# Minibinder variants against an HTH arsR-type domain-containing protein

Target, an HTH arsR-type domain-containing protein: MGASKSEFFSEQQNELASLFKAISHPARVAIIEYLLKVDSCICGDIVNELPLAQPTVSQHLKELKNVGIIKGNIEGTAICYCLNPDTMKKLESYFSGISSELKSKCC

Starting minibinder: NAAIIRRLLRRNRRRYRAQIQRILRIAEQQEQQLEGEEEKEQLQSRTEDAILYVQVGYQMTRRRLLRLLRQ

Modelled complex:
């Protein structure tokens, strides 16, 4: 026995788990759905459009930003947010792959 | 009173702008002392988080004041 052991989970498994953890809150689902309704990044009054208590809004946005589900840009004296399409594509591809394999595997 | 509420709205906006400009100035000064790209990215992320916190607070106060104007 020579070298130390490495982690059993793949990089993709760990990344997907982090993304799932970040969206596993109804407030964060609501944020994602709201951002889907808009044509561009939202600056300003995101707080007014969400059914959220004020003390937790900035923390929910931070959780989504930390895993890359949303992107923030500083524009003047404000930060603007939009969904990150690359991250959303990763999630879409994962679930689409599951659906495809289930069609070929009878239960 | 509408005049009082409008004065408070202007004060809230001035305070907000001053807070944001201070955050950005501090972040610029700290970036000049960093050499690595990872450290600069972490500073940028923390700067964004600080702006978000102040922005949310500003918007909440502004909304309360605007509701009072409607009364």
């Amino acid at each position: 026995m020579g070298a130390s052991k490495s982690e059993f989970f793949s990089e993709q498994q760990n990344e997907l788990a982090s993304l799932f953890k970040a969206i596993s809150h109804p407030a964060r689902v609501a944020i994602i759905e709201y951002l889907l309704k808009v044509d561009s990044c939202i600056c300003g009054d995101i707080v007014n459009e969400l059914p959220l208590a004020q003390p937790t809004v900035s923390q929910h946005l931070k959780e989504l930003k930390n895993v890359g589900i949303i992107k923030g840009n500083i524009e003047g004296t404000a930060i603007c947010y939009c969904l990150n399409p690359d991250t959303m594509k990763k999630l879409e591809s994962y679930f689409s792959g599951i659906s495809s394999e289930l069609k070929s595997k009878c239960c | 009173n509408a005049a009082i509420i409008r004065r408070l709205l202007r004060r809230n906006r001035r305070r907000y702008r001053a807070q944001i400009q201070r955050i950005l100035r501090i972040a610029e000064q700290q970036e000049q002392q960093l050499e690595g790209e990872e450290e600069k990215e972490q500073l940028q992320s923390r700067t964004e988080d600080a702006i978000l916190y102040v922005q949310v607070g500003y918007q909440m106060t502004r909304r309360r004041l605007l509701r009072l104007l409607r009364q």

All structures and binding effects described here were predicted by computation, and none was measured.

## I20A

The replacement I20A shortened a side chain in binder helix 1 that rested against target T77. Its predicted consequence was improved binding. A20 still touched T77, which suggested that a methyl group was enough here and perhaps easier to accommodate than branched isoleucine. This design became the current lead.

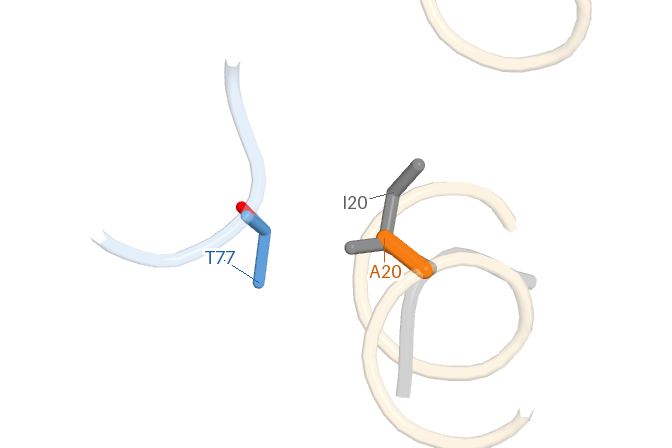
I20A beside target T77, with the old side chain in gray, the new one in orange and target residues in blue. Here and below, any dashes link polar atoms that lie close in one sampled model; the text counts only contacts that most of the models share.

## L8R+Q21N+M60F

In binder helix 1, L8 had no lasting target contact and Q21 only grazed target T77, while M60 in helix 2 lay against target V47 and Q54. With L8R+Q21N+M60F, the computed affinity for the target rose.

R8 and N21 were as peripheral as their predecessors, and F60 kept the methionine's partners. The aromatic ring was a plausible source of the gain, but this design alone could not separate the replacements. All three were carried forward with I20A.

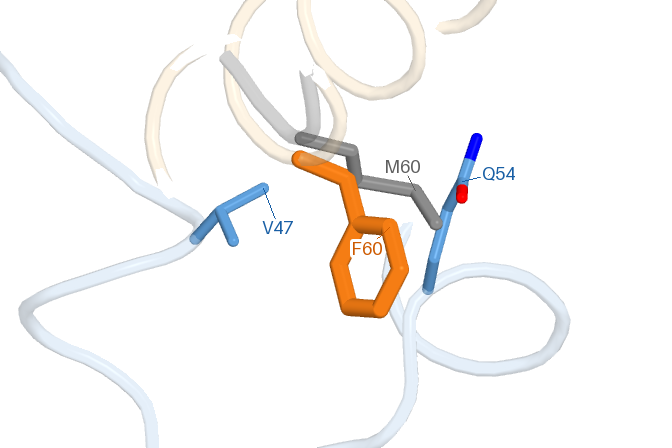
M60F with target V47 and Q54.

## F60M

F60M put methionine back where the binder's ring met target V47 and Q54, leaving R8 and N21 in place. The replacement greatly weakened predicted binding.

M60 only brushed Q54, and both it and binder R63 lost contact with V47. This reversal isolated the contribution of F60, whose broad, rigid ring probably covered the patch better than a flexible chain could. The current lead kept F60.

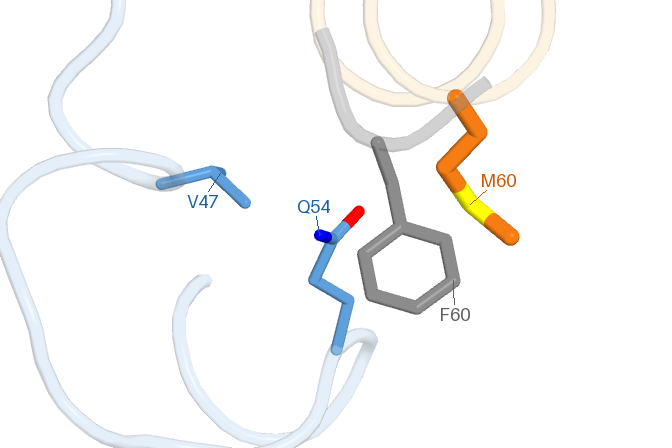
F60M with target V47 and Q54.

## V56F+G57S+F60H

Along binder helix 2, V56 contacted target S58, G57 skimmed target Q54, and F60 covered target V47 and Q54. Carrying V56F+G57S+F60H, the modelled complex appeared far less stable than the current lead.

The binder could not be placed reliably, so its new contacts were unknown. Crowding at position 56 or a more polar ring at 60 might have contributed, but no single replacement could be blamed. None was retained.

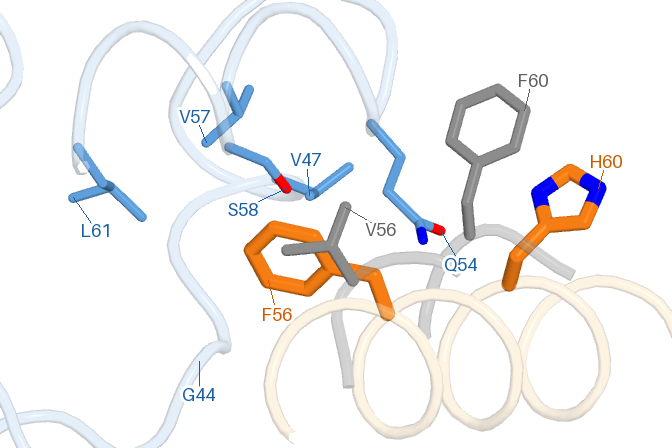
V56F and F60H among target G44, V47, Q54, V57, S58 and L61.

## L52K

Binder L52 sat among target S58, L61, I79 and Y81, where a helix and a strand formed a largely nonpolar surface. The prediction flagged L52K as probably much looser than the current lead.

No dependable binding arrangement emerged. A likely reason was the cost of burying a charged amine in that patch, close to the target's own K62 and K65. Leucine stayed.

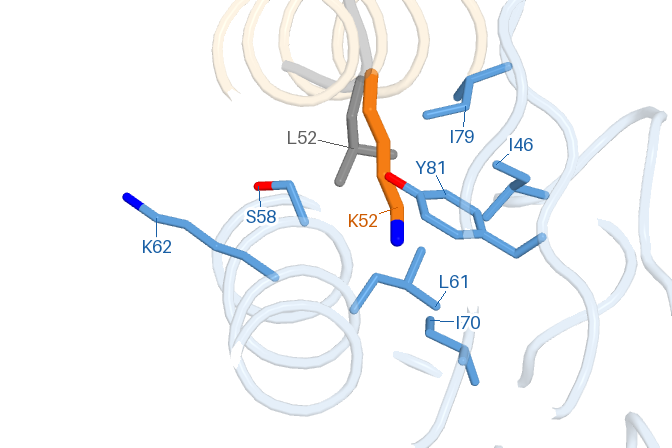
L52K overlaid on the earlier design's pose, with target residues including S58, L61, K62, I79 and Y81.

## T47F

T47F introduced an aromatic ring where binder T47 made only glancing contact with target I74. The computed result was worse binding.

F47 found no steady partner. Binder E48 also lost contact with target G72, and binder Q59 lost its contact with target D45 and its hydrogen bond to the target I46 backbone. The added bulk may have shifted the helix while offering nothing in return, and the design was set aside.

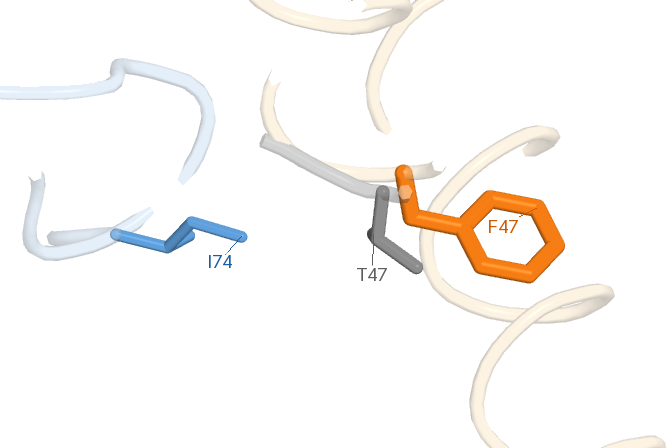
T47F near target I74.

## E48D

Binder E48 formed a salt bridge with target K65 and lay along target G72, I74 and I79. With E48D, which kept the charge but removed a methylene group, predicted affinity fell sharply.

D48 touched K65, I74 and I79, but the salt bridge and the G72 contact were gone. Negative charge alone seemed insufficient: glutamate's length probably let it cross the nonpolar residues and still present its carboxylate to the lysine. E48 was retained.

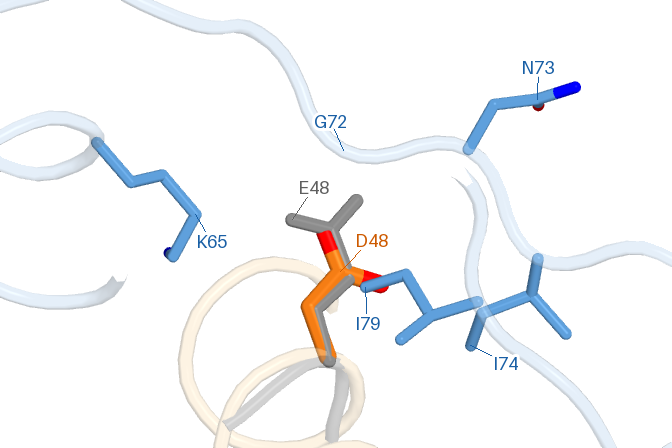
E48D with target K65, G72, N73, I74 and I79.

## L24G

L24G removed the side chain through which binder helix 1 leaned on target I74. It was predicted to weaken binding substantially.

G24 made no persistent target contact, and new contacts from binder I51 to target I74 and binder F60 to target V57 did not compensate. Besides giving up nonpolar surface, glycine may have destabilized the helix through its backbone flexibility. The current lead kept L24.

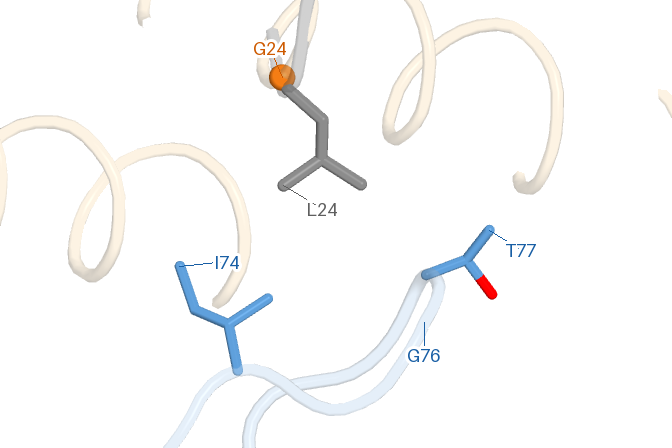
L24G with target I74, G76 and T77.

## Q59Y

Binder Q59 hydrogen-bonded to the target backbone at G44, I46 and V47, and rested against target D45 and V47. Carrying Q59Y, the predicted complex looked less stable than the current lead.

Y59 lay against G44, D45 and V47 without those hydrogen bonds, and more distant contacts were lost, including that between binder L52 and target I79. The stiff ring probably fitted this stretch less well than a slender amide did. Glutamine stayed.

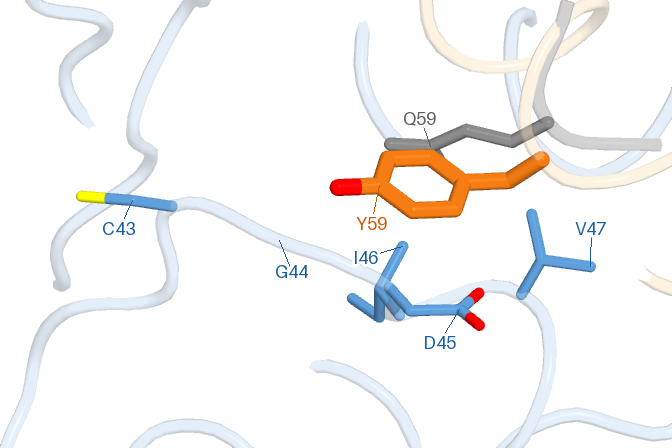
Q59Y beside target C43, G44, D45, I46 and V47.

## Y53D

Binder Y53 made only slight contact with target S58. Y53D, which exchanged its ring for a short acid, was flagged by the prediction as probably tighter than the current lead.

D53 formed a hydrogen bond to S58 and a salt bridge with target K62. These pairings seemed to outweigh the loss of binder Q59's hydrogen bonds to the target G44 and I46 backbone. Binder L52 also gained contact with K62, and binder F60 with target V57. Y53D joined the current lead.

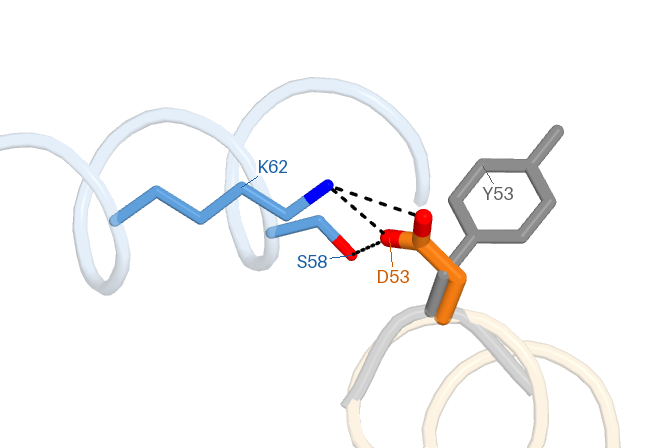
Y53D with target S58 and K62.

## A20Q+L24I+L52M

Binder A20 touched target T77, binder L24 touched target I74, and binder L52 nestled among target S58, L61, K62, I79 and Y81. For A20Q+L24I+L52M, the modelled consequence was much worse binding.

Q20 added a hydrogen bond to the T77 backbone and M52 kept all of leucine's partners, whereas I24 left I74 and only grazed target G76 and T77. Losing that contact echoed L24G, but poorer fit at position 20 or 52 could also have mattered. The combination was dropped without its effects being separated.

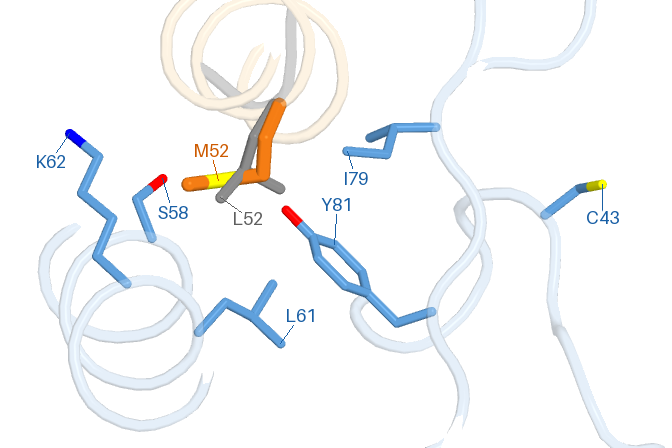
L52M among target C43, S58, L61, K62, I79 and Y81.

## D53Q

Binder D53 held target S58 by a hydrogen bond and target K62 by a salt bridge. With D53Q, the expected affinity dropped.

The longer, neutral Q53 made only marginal contact with either residue, and a new salt bridge between binder R62 and target D45 did not make up the difference. Together with the tyrosine comparison, this pointed to a preference for a short, negatively charged side chain. D53 remained.

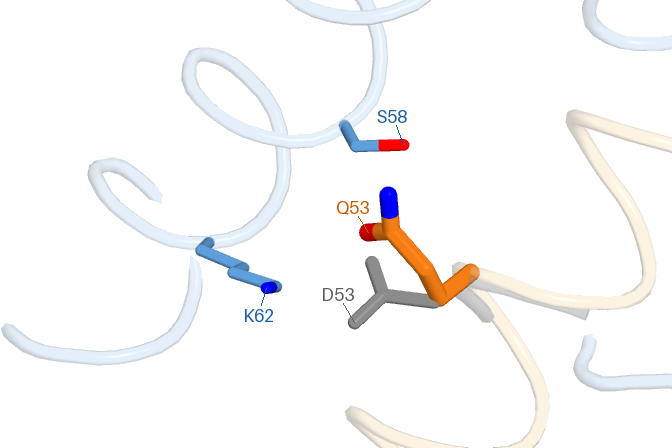
D53Q with target S58 and K62.

## D49N+L52R+Q55I

Binder D49 touched target K62 and paired with target K65, while binder L52 occupied the patch around target L61. Binder Q55 met target A78 and hydrogen-bonded to the target I79 backbone. D49N+L52R+Q55I severely weakened computed binding.

The binder's position was too uncertain to assign contacts. Chemically, the design removed an acid, put a positive charge at a nonpolar site and took away a hydrogen-bonding amide. L52K made the arginine a reasonable suspect, but any of the three could have contributed, and none was kept.

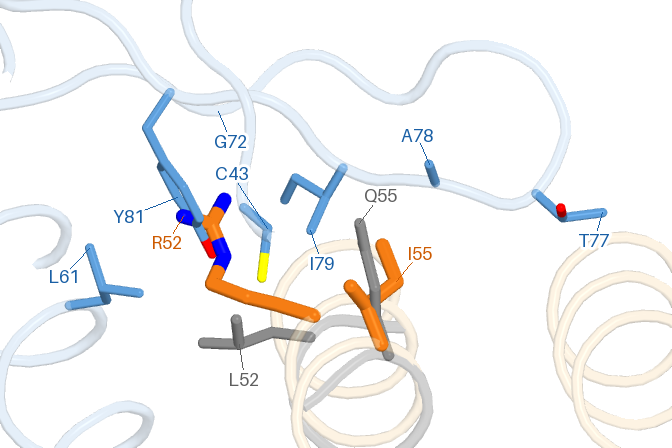
L52R and Q55I overlaid on the earlier design's pose, with target residues including L61, A78, I79 and Y81.

## L52I

L52I moved the branch point of the binder side chain lying among target S58, L61, K62, I79 and Y81. With this isomer, the modelled complex appeared less stable than the current lead.

I52 kept all those partners and added target K65. However, binder D53 lost its hydrogen bond to S58, and binder Y16 and I51 no longer pressed against target T77 and A78, respectively. Branching nearer the backbone may have altered how the binder sat, suggesting that shape mattered as well as hydrophobicity. L52 was retained.

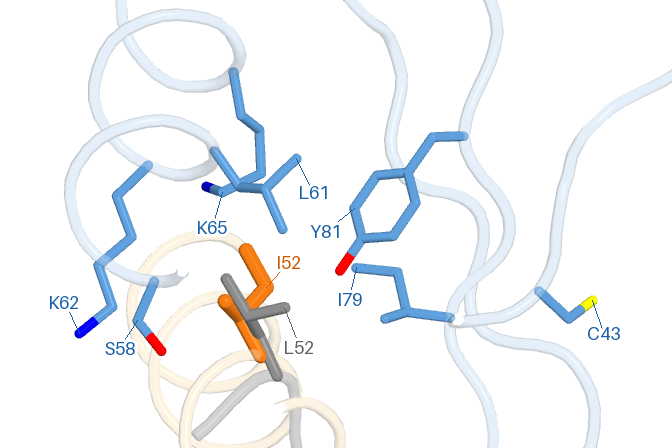
L52I among target C43, S58, L61, K62, K65, I79 and Y81.

## G57P

Binder G57, in helix 2, lay just within reach of target Q54. G57P came out as probably indistinguishable from the current lead in predicted binding.

P57 likewise only skimmed Q54, and binder D53 lost its hydrogen bond to target S58. Proline usually strains a helix, and the contacts did not explain why it was tolerated. The current lead kept glycine.

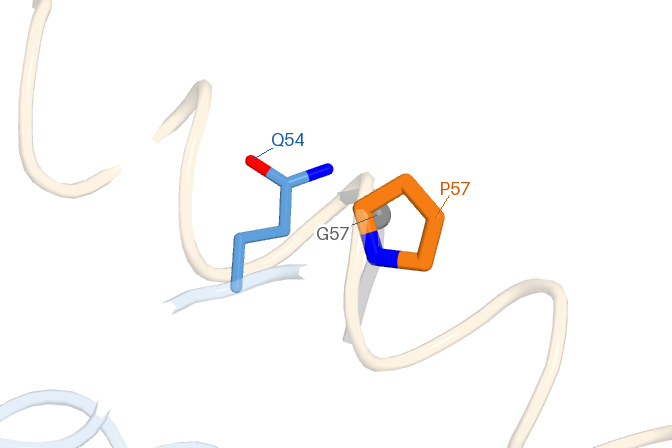
G57P near target Q54.

## A20D+L52Y+Q55W

Binder A20 rested on target T77, binder L52 filled the site around target L61 and Y81, and binder Q55 engaged target A78 and the I79 backbone. The predicted effect of A20D+L52Y+Q55W was far worse binding.

No trustworthy placement of the binder was obtained. Large rings on neighbouring helical turns may have crowded the interface, though the acid at position 20 could not be ruled out. The replacements were not carried forward.

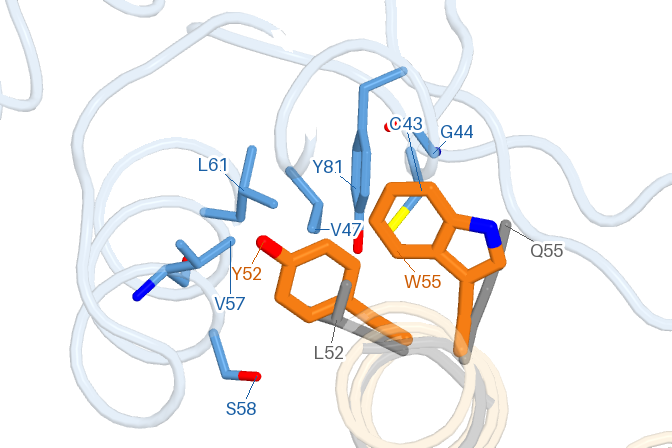
L52Y and Q55W overlaid on the earlier design's pose, with target C43, G44, V47, V57, S58, L61 and Y81.

## What the predictions favored

The best design overall carried L8R+I20A+Q21N+Y53D+M60F. It was predicted to bind far better than the start, and its interface was modelled with confidence.

Its sequence: NAAIIRRRLRRNRRRYRAQANRILRIAEQQEQQLEGEEEKEQLQSRTEDAILDVQVGYQFTRRRLLRLLRQ

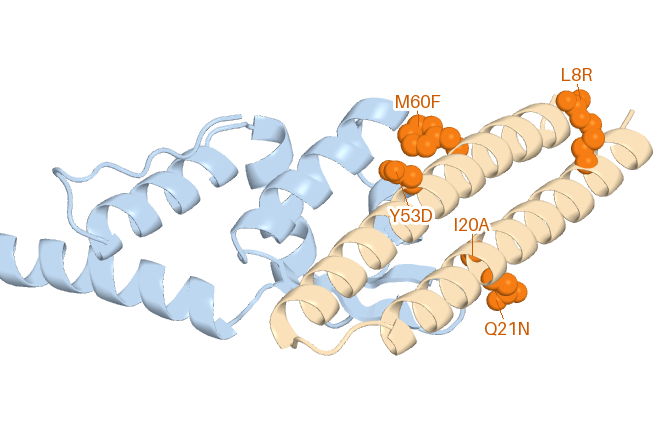
The whole final complex, with the target in pale blue, the binder in pale orange and side chains that differ from the start as orange spheres.

Binder helix 2 carried most of the interface. The predictions favored leucine at 52 against target L61, I79 and Y81, and phenylalanine at 60 over target V47, A53, Q54 and V57. Beside these nonpolar anchors they favored acids of suitable length: glutamate at 48 to reach target K65, and aspartate at 53 for target S58 and K62. Glutamine was preferred to tyrosine at 59, next to target G44 and V47. Binder D49 and Q55 supplied further polar contacts, though neither was varied alone. In helix 1, the preferred residues were a small alanine at 20 against target T77 and leucine at 24 against target I74.

On the binder, the predictions argued against positive charge or altered branching at 52, a shorter acid at 48, a neutral residue at 53, methionine at 60, glycine at 24, and aromatic bulk at 47 or 59. Overall, they favored well-fitting nonpolar side chains accompanied by acids placed to meet the target's lysines.